# Side-chain edits to a minibinder against Immunity protein 53

The binding site on Immunity protein 53, from Bacteroidota, is built largely from loops in which aromatic side chains lie among acidic ones. A binder therefore faces a mixed chemical problem: it must cover nonpolar rings without stranding the neighbouring carboxylates, which are costly to strip of water. All structures and outcomes described here came from computational prediction, not measurement, and real binding may differ.

Target sequence: METAIYIKTELWNQLIQYHIKEGWKVTYRYDNFDVGIDFDLVILEKNGEEILFGWDNWVEGELQCATHRMTEIEKQFDQKFNKGTPENLKPEIIAQNRKWQLERKLNSKNILHRVKMFFGLGN

Starting design: MNKEAREAVKEARMLLDELISKQGYNDYTNKAIGIYYLKLMGYASGKIDDEEITYKFRRMIKNLKRQLKRLQ

Computed backbone of the complex, before any changes:
Amino acid sequence: METAIYIKTELWNQLIQYHIKEGWKVTYRYDNFDVGIDFDLVILEKNGEEILFGWDNWVEGELQCATHRMTEIEKQFDQKFNKGTPENLKPEIIAQNRKWQLERKLNSKNILHRVKMFFGLGN
Amino acid sequence: MNKEAREAVKEARMLLDELISKQGYNDYTNKAIGIYYLKLMGYASGKIDDEEITYKFRRMIKNLKRQLKRLQ
């Protein structure tokens, strides 16, 4: 896995849309209130291969994929990306955001269930 | 809000105010101000908890420190 860093926001979005158009499926999308303003995280998958897209307002876009995939993307977009240590695509950051997203979904369901029980709408 | 989260918010505000005093209101500082308040609104509305707002503000602190270093 290799990480491209400091990708301009417009290009970062184009890279995501290109791969979706090429049949890559979204297996994770950051869904919090600040998406696209302070932070974003998108994971695409095709045939068991993953591409990870990270973004924040401060360092802008990051892309993480296999080396051969990085080479193909650079050729397709006529780009030579800077490579480096990820800011937002570290495994622990991804895992933490997945956990928070799941917790928010469960809390929302629990609140709705409690409202139903309180007002006698649940069975 | 717990103590850890309040301390992170306070430090971020202090660094943001220092940055504004040194370089004024420009695209960078105006965005930083907006994002500062956006995080607080997310917390107040229940979208994020003490742990997550602490994390988000620590990330902001890291970036504000980086920007302040560039001015030295």

The 72-residue helical binder met the target mainly through its second and third helices. Each mutant was made from, and compared with, the best design so far, called the reference.

## K31L

The K31L mutation severely compromised predicted affinity for the target. On the binder's second helix, leucine rested against target N57 as lysine had. Elsewhere, binder L64 gained contact with target W58 while binder A32 lost it. These small shifts did not explain so large a penalty.

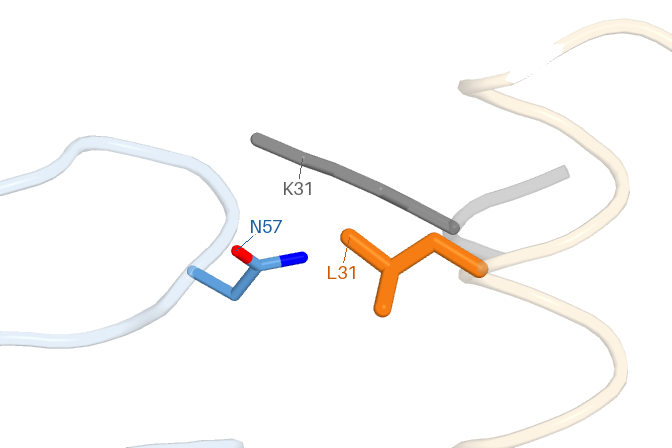
The K31L edit beside target N57, with the old side chain in gray, the new one in orange and target residues in blue. Throughout, dashed lines are the polar contacts of just the one model drawn; the text follows the consensus of the predictions, so the two can differ.

## R66W

With R66W, affinity was expected to fall sharply. Arginine, on the binder's third helix, had formed a salt bridge with target E87. Tryptophan made no lasting contact with the target, suggesting that this position offered a bulky ring little to lie against.

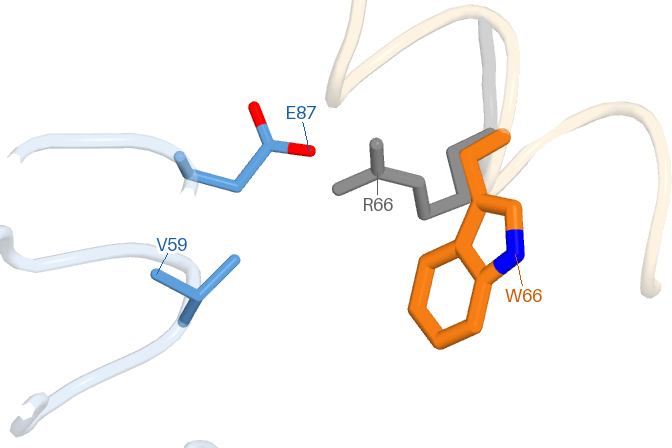
The R66W edit with target V59 and E87.

## R66F

When R66F was made, the binder was predicted to bind less well. The smaller ring likewise gave up the salt bridge to target E87 and found no replacement. Binder R59 also lost its packing against target F39.

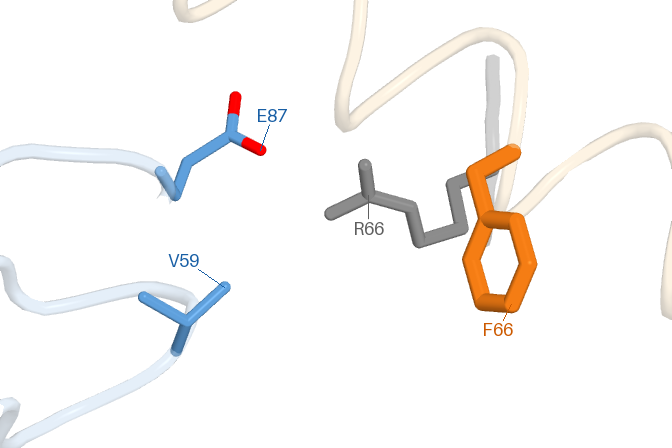
Position 66 of the binder in R66F, near target V59 and E87.

## R66N

The R66N mutation weakened modelled affinity. Asparagine is polar, but it is short and uncharged, and it held no stable contact with target E87 or any other target residue. Polarity alone apparently could not stand in for arginine.

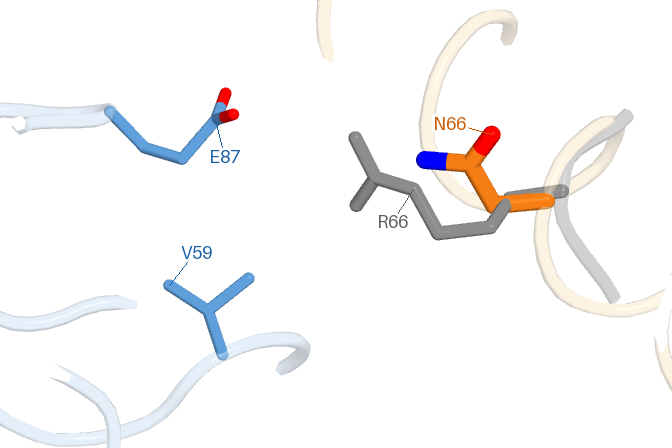
Target V59 and E87 alongside the R66N edit.

## L38A

With L38A, computed affinity dropped steeply. Leucine on the binder's second helix had packed against target F33, D34 and I37, whereas alanine only grazed F33. Truncation probably left this partly hydrophobic loop poorly covered.

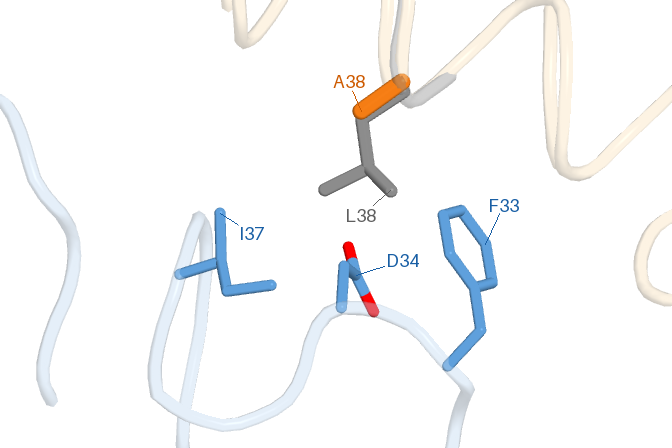
The L38A edit facing target F33, D34 and I37.

## E52D

Once E52D was made, the binder was expected to bind worse. Glutamate on the third helix had hydrogen-bonded to target N32, packed against W100 and formed a salt bridge with R104. Aspartate kept only the W100 contact. Although equally charged, it is one methylene shorter and seemingly could not reach the polar partners.

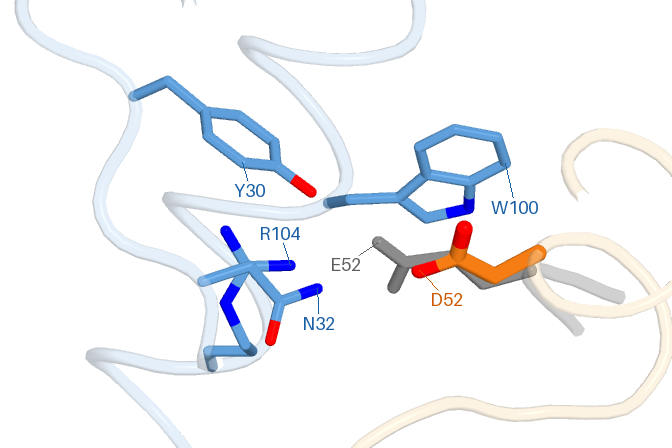
The E52D edit among target Y30, N32, W100 and R104.

## N63A

The N63A mutation spared predicted affinity. Alanine on the binder's third helix touched target W58 as asparagine had, so the amide seemed to contribute little. The salt bridge from binder R66 to target E87 also disappeared without evident cost, a warning against attributing the position 66 results to that bridge alone.

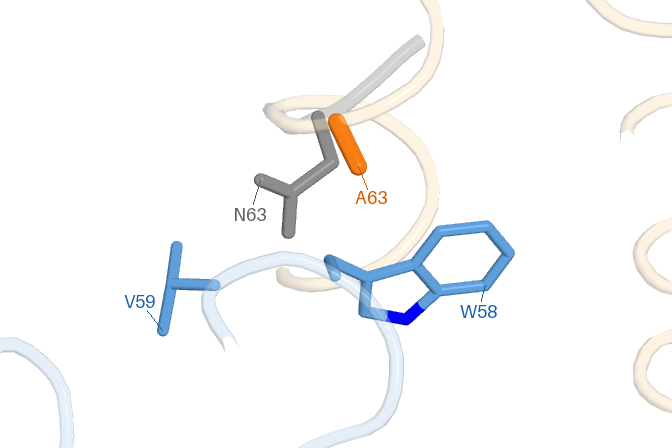
The N63A edit next to target W58 and V59.

## E52K

With E52K, affinity was predicted to decrease greatly. Lysine still lay against target W100, but it lost the hydrogen bond to N32 and brought a positive charge close to R104. Turning attraction into repulsion plausibly cost more than shortening the acid had.

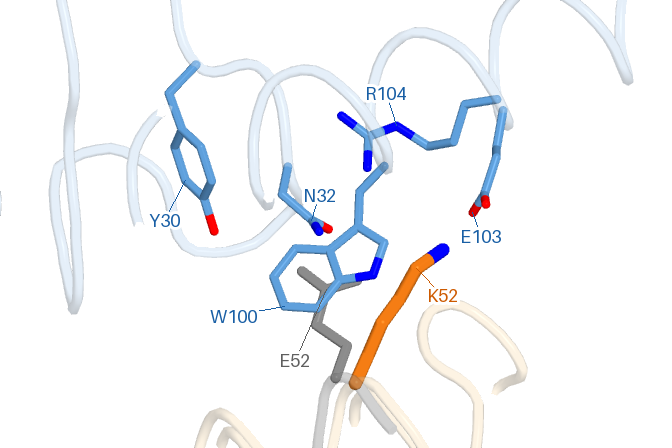
The E52K edit with target Y30, N32, W100, E103 and R104.

## R59H

When R59H was made, the binder was modelled to bind about equally well. Arginine on the third helix had formed salt bridges with target D38 and D56, hydrogen-bonded to the D38 backbone and packed against target F39. Histidine instead hydrogen-bonded to D56 and rested against it. A polar link to that aspartate appeared sufficient, and the reference kept its arginine.

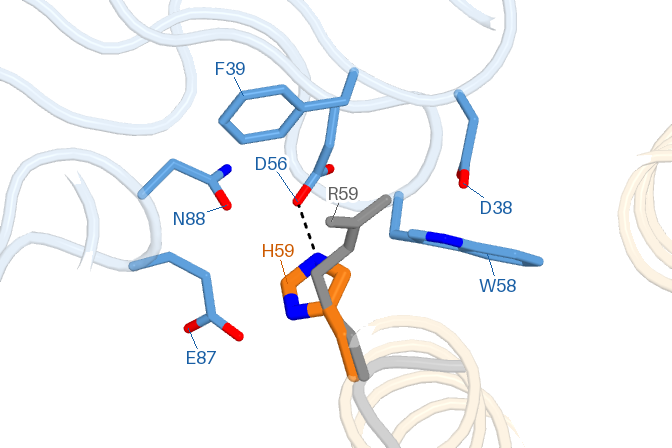
The R59H edit amid target D38, F39, D56, W58, E87 and N88.

## E52R

The E52R mutation heavily compromised computed affinity. Arginine retained contact with target W100 and found a salt bridge to E103, but surrendered the bonds to N32 and R104. Binder E51 also lost its packing on W100, and binder R59 lost its salt bridge to target D38 and its packing on target F39. The new ion pair evidently did not compensate.

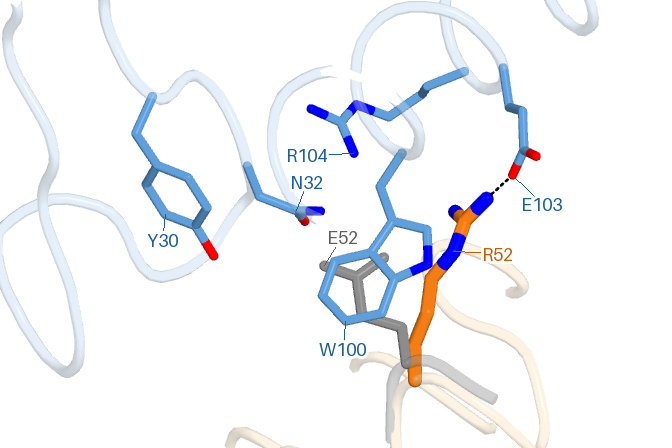
Target Y30, N32, W100, E103 and R104 around the E52R edit.

## R66K

With R66K, affinity was expected to decrease. Lysine preserved the salt bridge to target E87, so the contacts did not account for the loss. Arginine's longer reach and broader hydrogen-bonding group may have mattered beyond its charge.

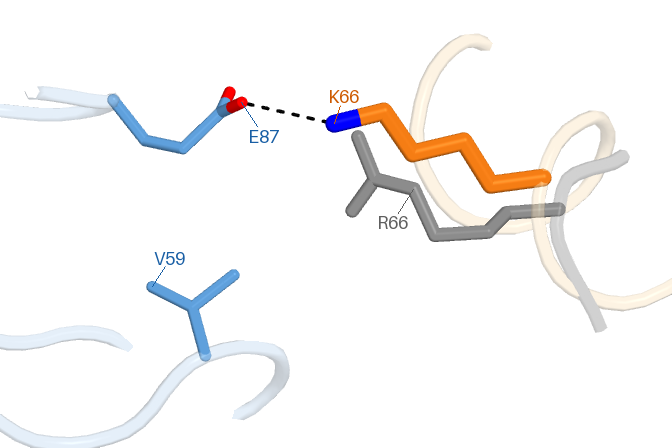
The R66K edit near target V59 and E87.

## N63Y

Once N63Y was made, the binder was predicted to bind better. Asparagine had touched only target W58, whereas tyrosine packed against D56, W58 and V59 and hydrogen-bonded to D56. A ring tipped with a hydroxyl seemed well suited to a patch where nonpolar surface adjoins a carboxylate. This mutant became the reference.

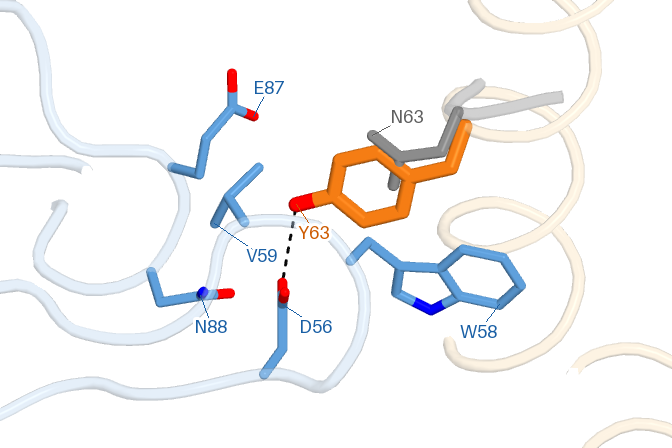
The N63Y edit with target D56, W58, V59, E87 and N88.

## Y28I

The Y28I mutation greatly reduced modelled affinity. Tyrosine on the binder's second helix had lain against target W58, while isoleucine made no persistent contact. Binder Y63 also lost its packing on target D56, and binder K62 came close to the like-charged target K90. Hydrophobicity without the reach of a large ring appeared inadequate.

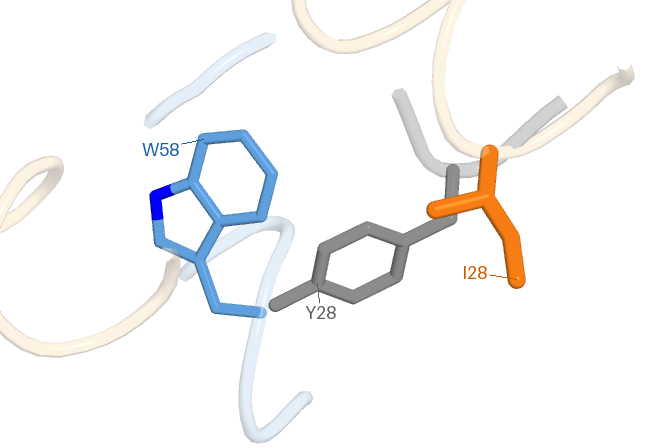
The Y28I edit opposite target W58.

## K39F

With K39F, computed affinity increased. Lysine on the binder's second helix had formed a salt bridge with target D38. Phenylalanine packed against that residue instead, and binder I35 gained contact with target I37. Exposed ion pairs often contribute little because water competes for both charges, so added packing may have outweighed the lost bridge. The edit joined N63Y in the new reference.

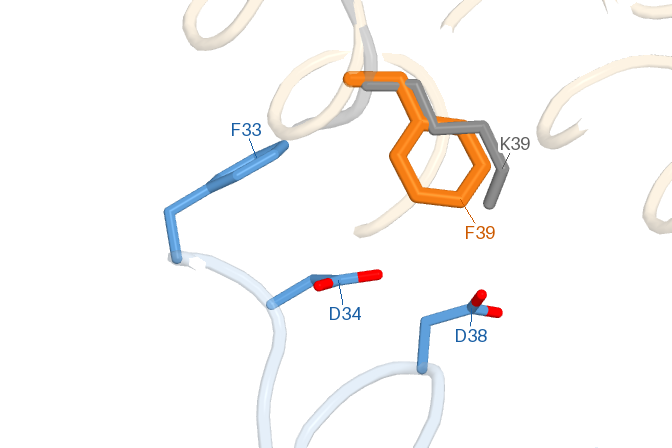
The K39F edit beside target F33, D34 and D38.

## Y28W

When Y28W was made, the binder was expected to bind about as well as the reference. Tryptophan maintained tyrosine's packing on target W58, consistent with a need for a large aromatic side chain. Binder I35 lost contact with target I37 at no apparent cost. The edit was not carried forward.

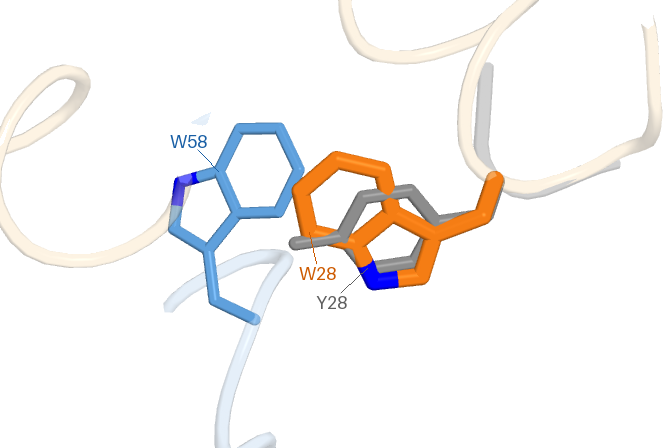
Target W58 and the Y28W edit.

## Y63R

The Y63R mutation severely weakened predicted affinity. Arginine formed salt bridges with target D56 and E87 and packed against W58 and E87, but gave up tyrosine's packing on D56 and V59. Binder R59 also lost its bridge to target D38. Despite the acidic surroundings, a ring probably fitted better than another positive charge beside binder R59, K62 and R66.

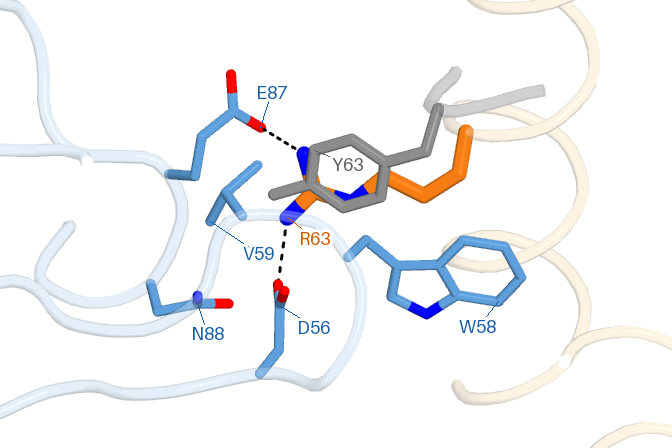
The Y63R edit among target D56, W58, V59, E87 and N88.

## R59I

With R59I, affinity was predicted to decline. Isoleucine abandoned the salt bridges to target D38 and D56 and formed no lasting contact of its own. Packing of binder I35 on target I37, and of binder Y63 on target D56, also lapsed. Unlike histidine, isoleucine could offer D56 no hydrogen bond, which may explain their different outcomes.

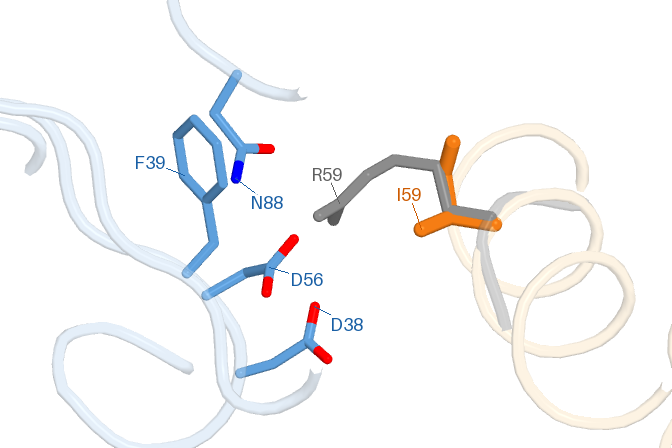
The R59I edit with target D38, F39, D56 and N88.

## G42A

Once G42A was made, the binder was modelled to bind about equally well. Glycine on the second helix had only brushed target F33, and alanine packed against it. Binder F39 and K56 also gained contact with F33, while binder K47 lost it and binder I35 parted from target I37. The gains and losses seemingly balanced, and the reference stood.

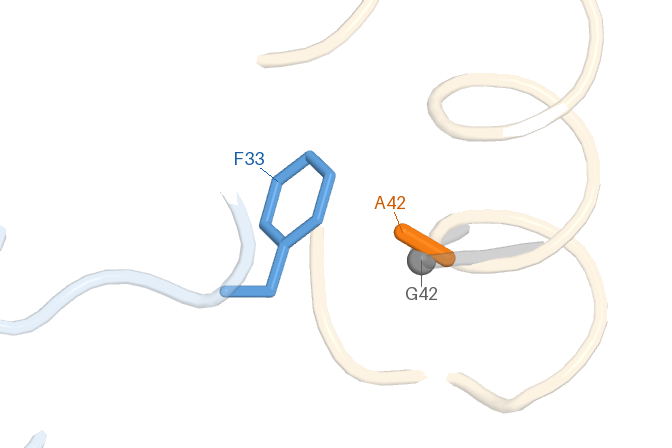
The G42A edit against target F33.

## Y28H

The Y28H mutation sharply lowered expected affinity. Histidine failed to sustain tyrosine's contact with target W58, and binder I35 lost contact with target I37. A new hydrogen bond from binder K31 to target N57 did not make up the deficit. Imidazole was probably too small and polar to replace the larger ring.

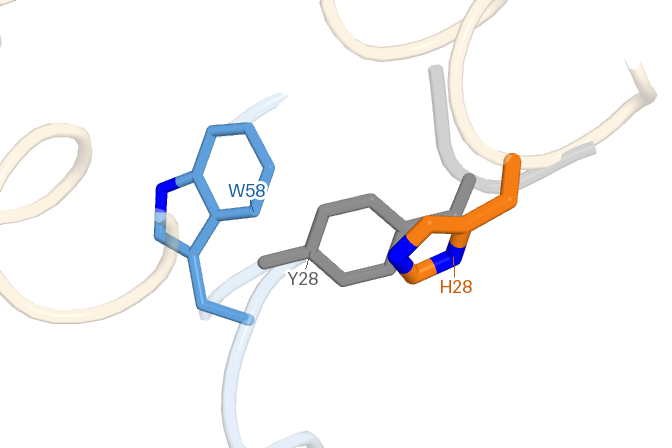
The Y28H edit near target W58.

## The final design and the target's preferences

The best design carried N63Y and K39F. It was predicted to bind far better than the starting design, with a confidently modelled interface.

Final design: MNKEAREAVKEARMLLDELISKQGYNDYTNKAIGIYYLFLMGYASGKIDDEEITYKFRRMIKYLKRQLKRLQ

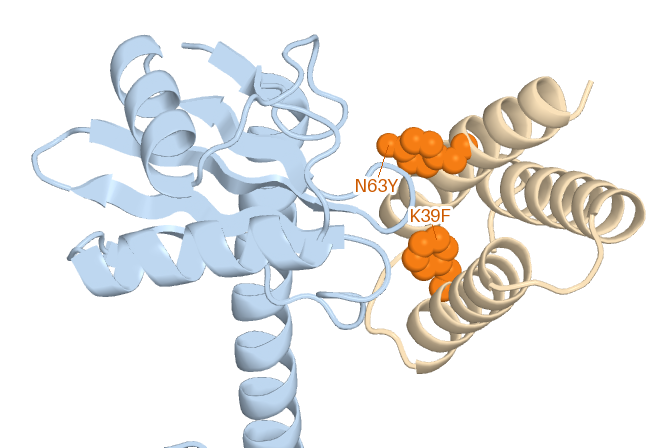
The whole final complex, with the target in pale blue, the binder in pale orange and the side chains that differ from the start as orange spheres.

The predictions favored aromatic cover around target W58: tyrosine or tryptophan at binder position 28, and at 63 a tyrosine that also hydrogen-bonded to target D56. Binder A32, I35 and M60 completed this patch but were never varied. Along the target loop from F33 to D38, they favored leucine at binder position 38 and phenylalanine at 39, with either glycine or alanine at 42.

At the polar positions, the predictions favored glutamate at binder position 52 to reach target N32 and R104, arginine or histidine at 59 to engage target D56, and arginine at 66, facing target E87. Lysine was preferred to leucine at 31, for unclear reasons. The changes to avoid were smaller side chains at 28 and 38, a shorter or positive one at 52, isoleucine at 59, arginine at 63 and, above all at 66, a bulky tryptophan.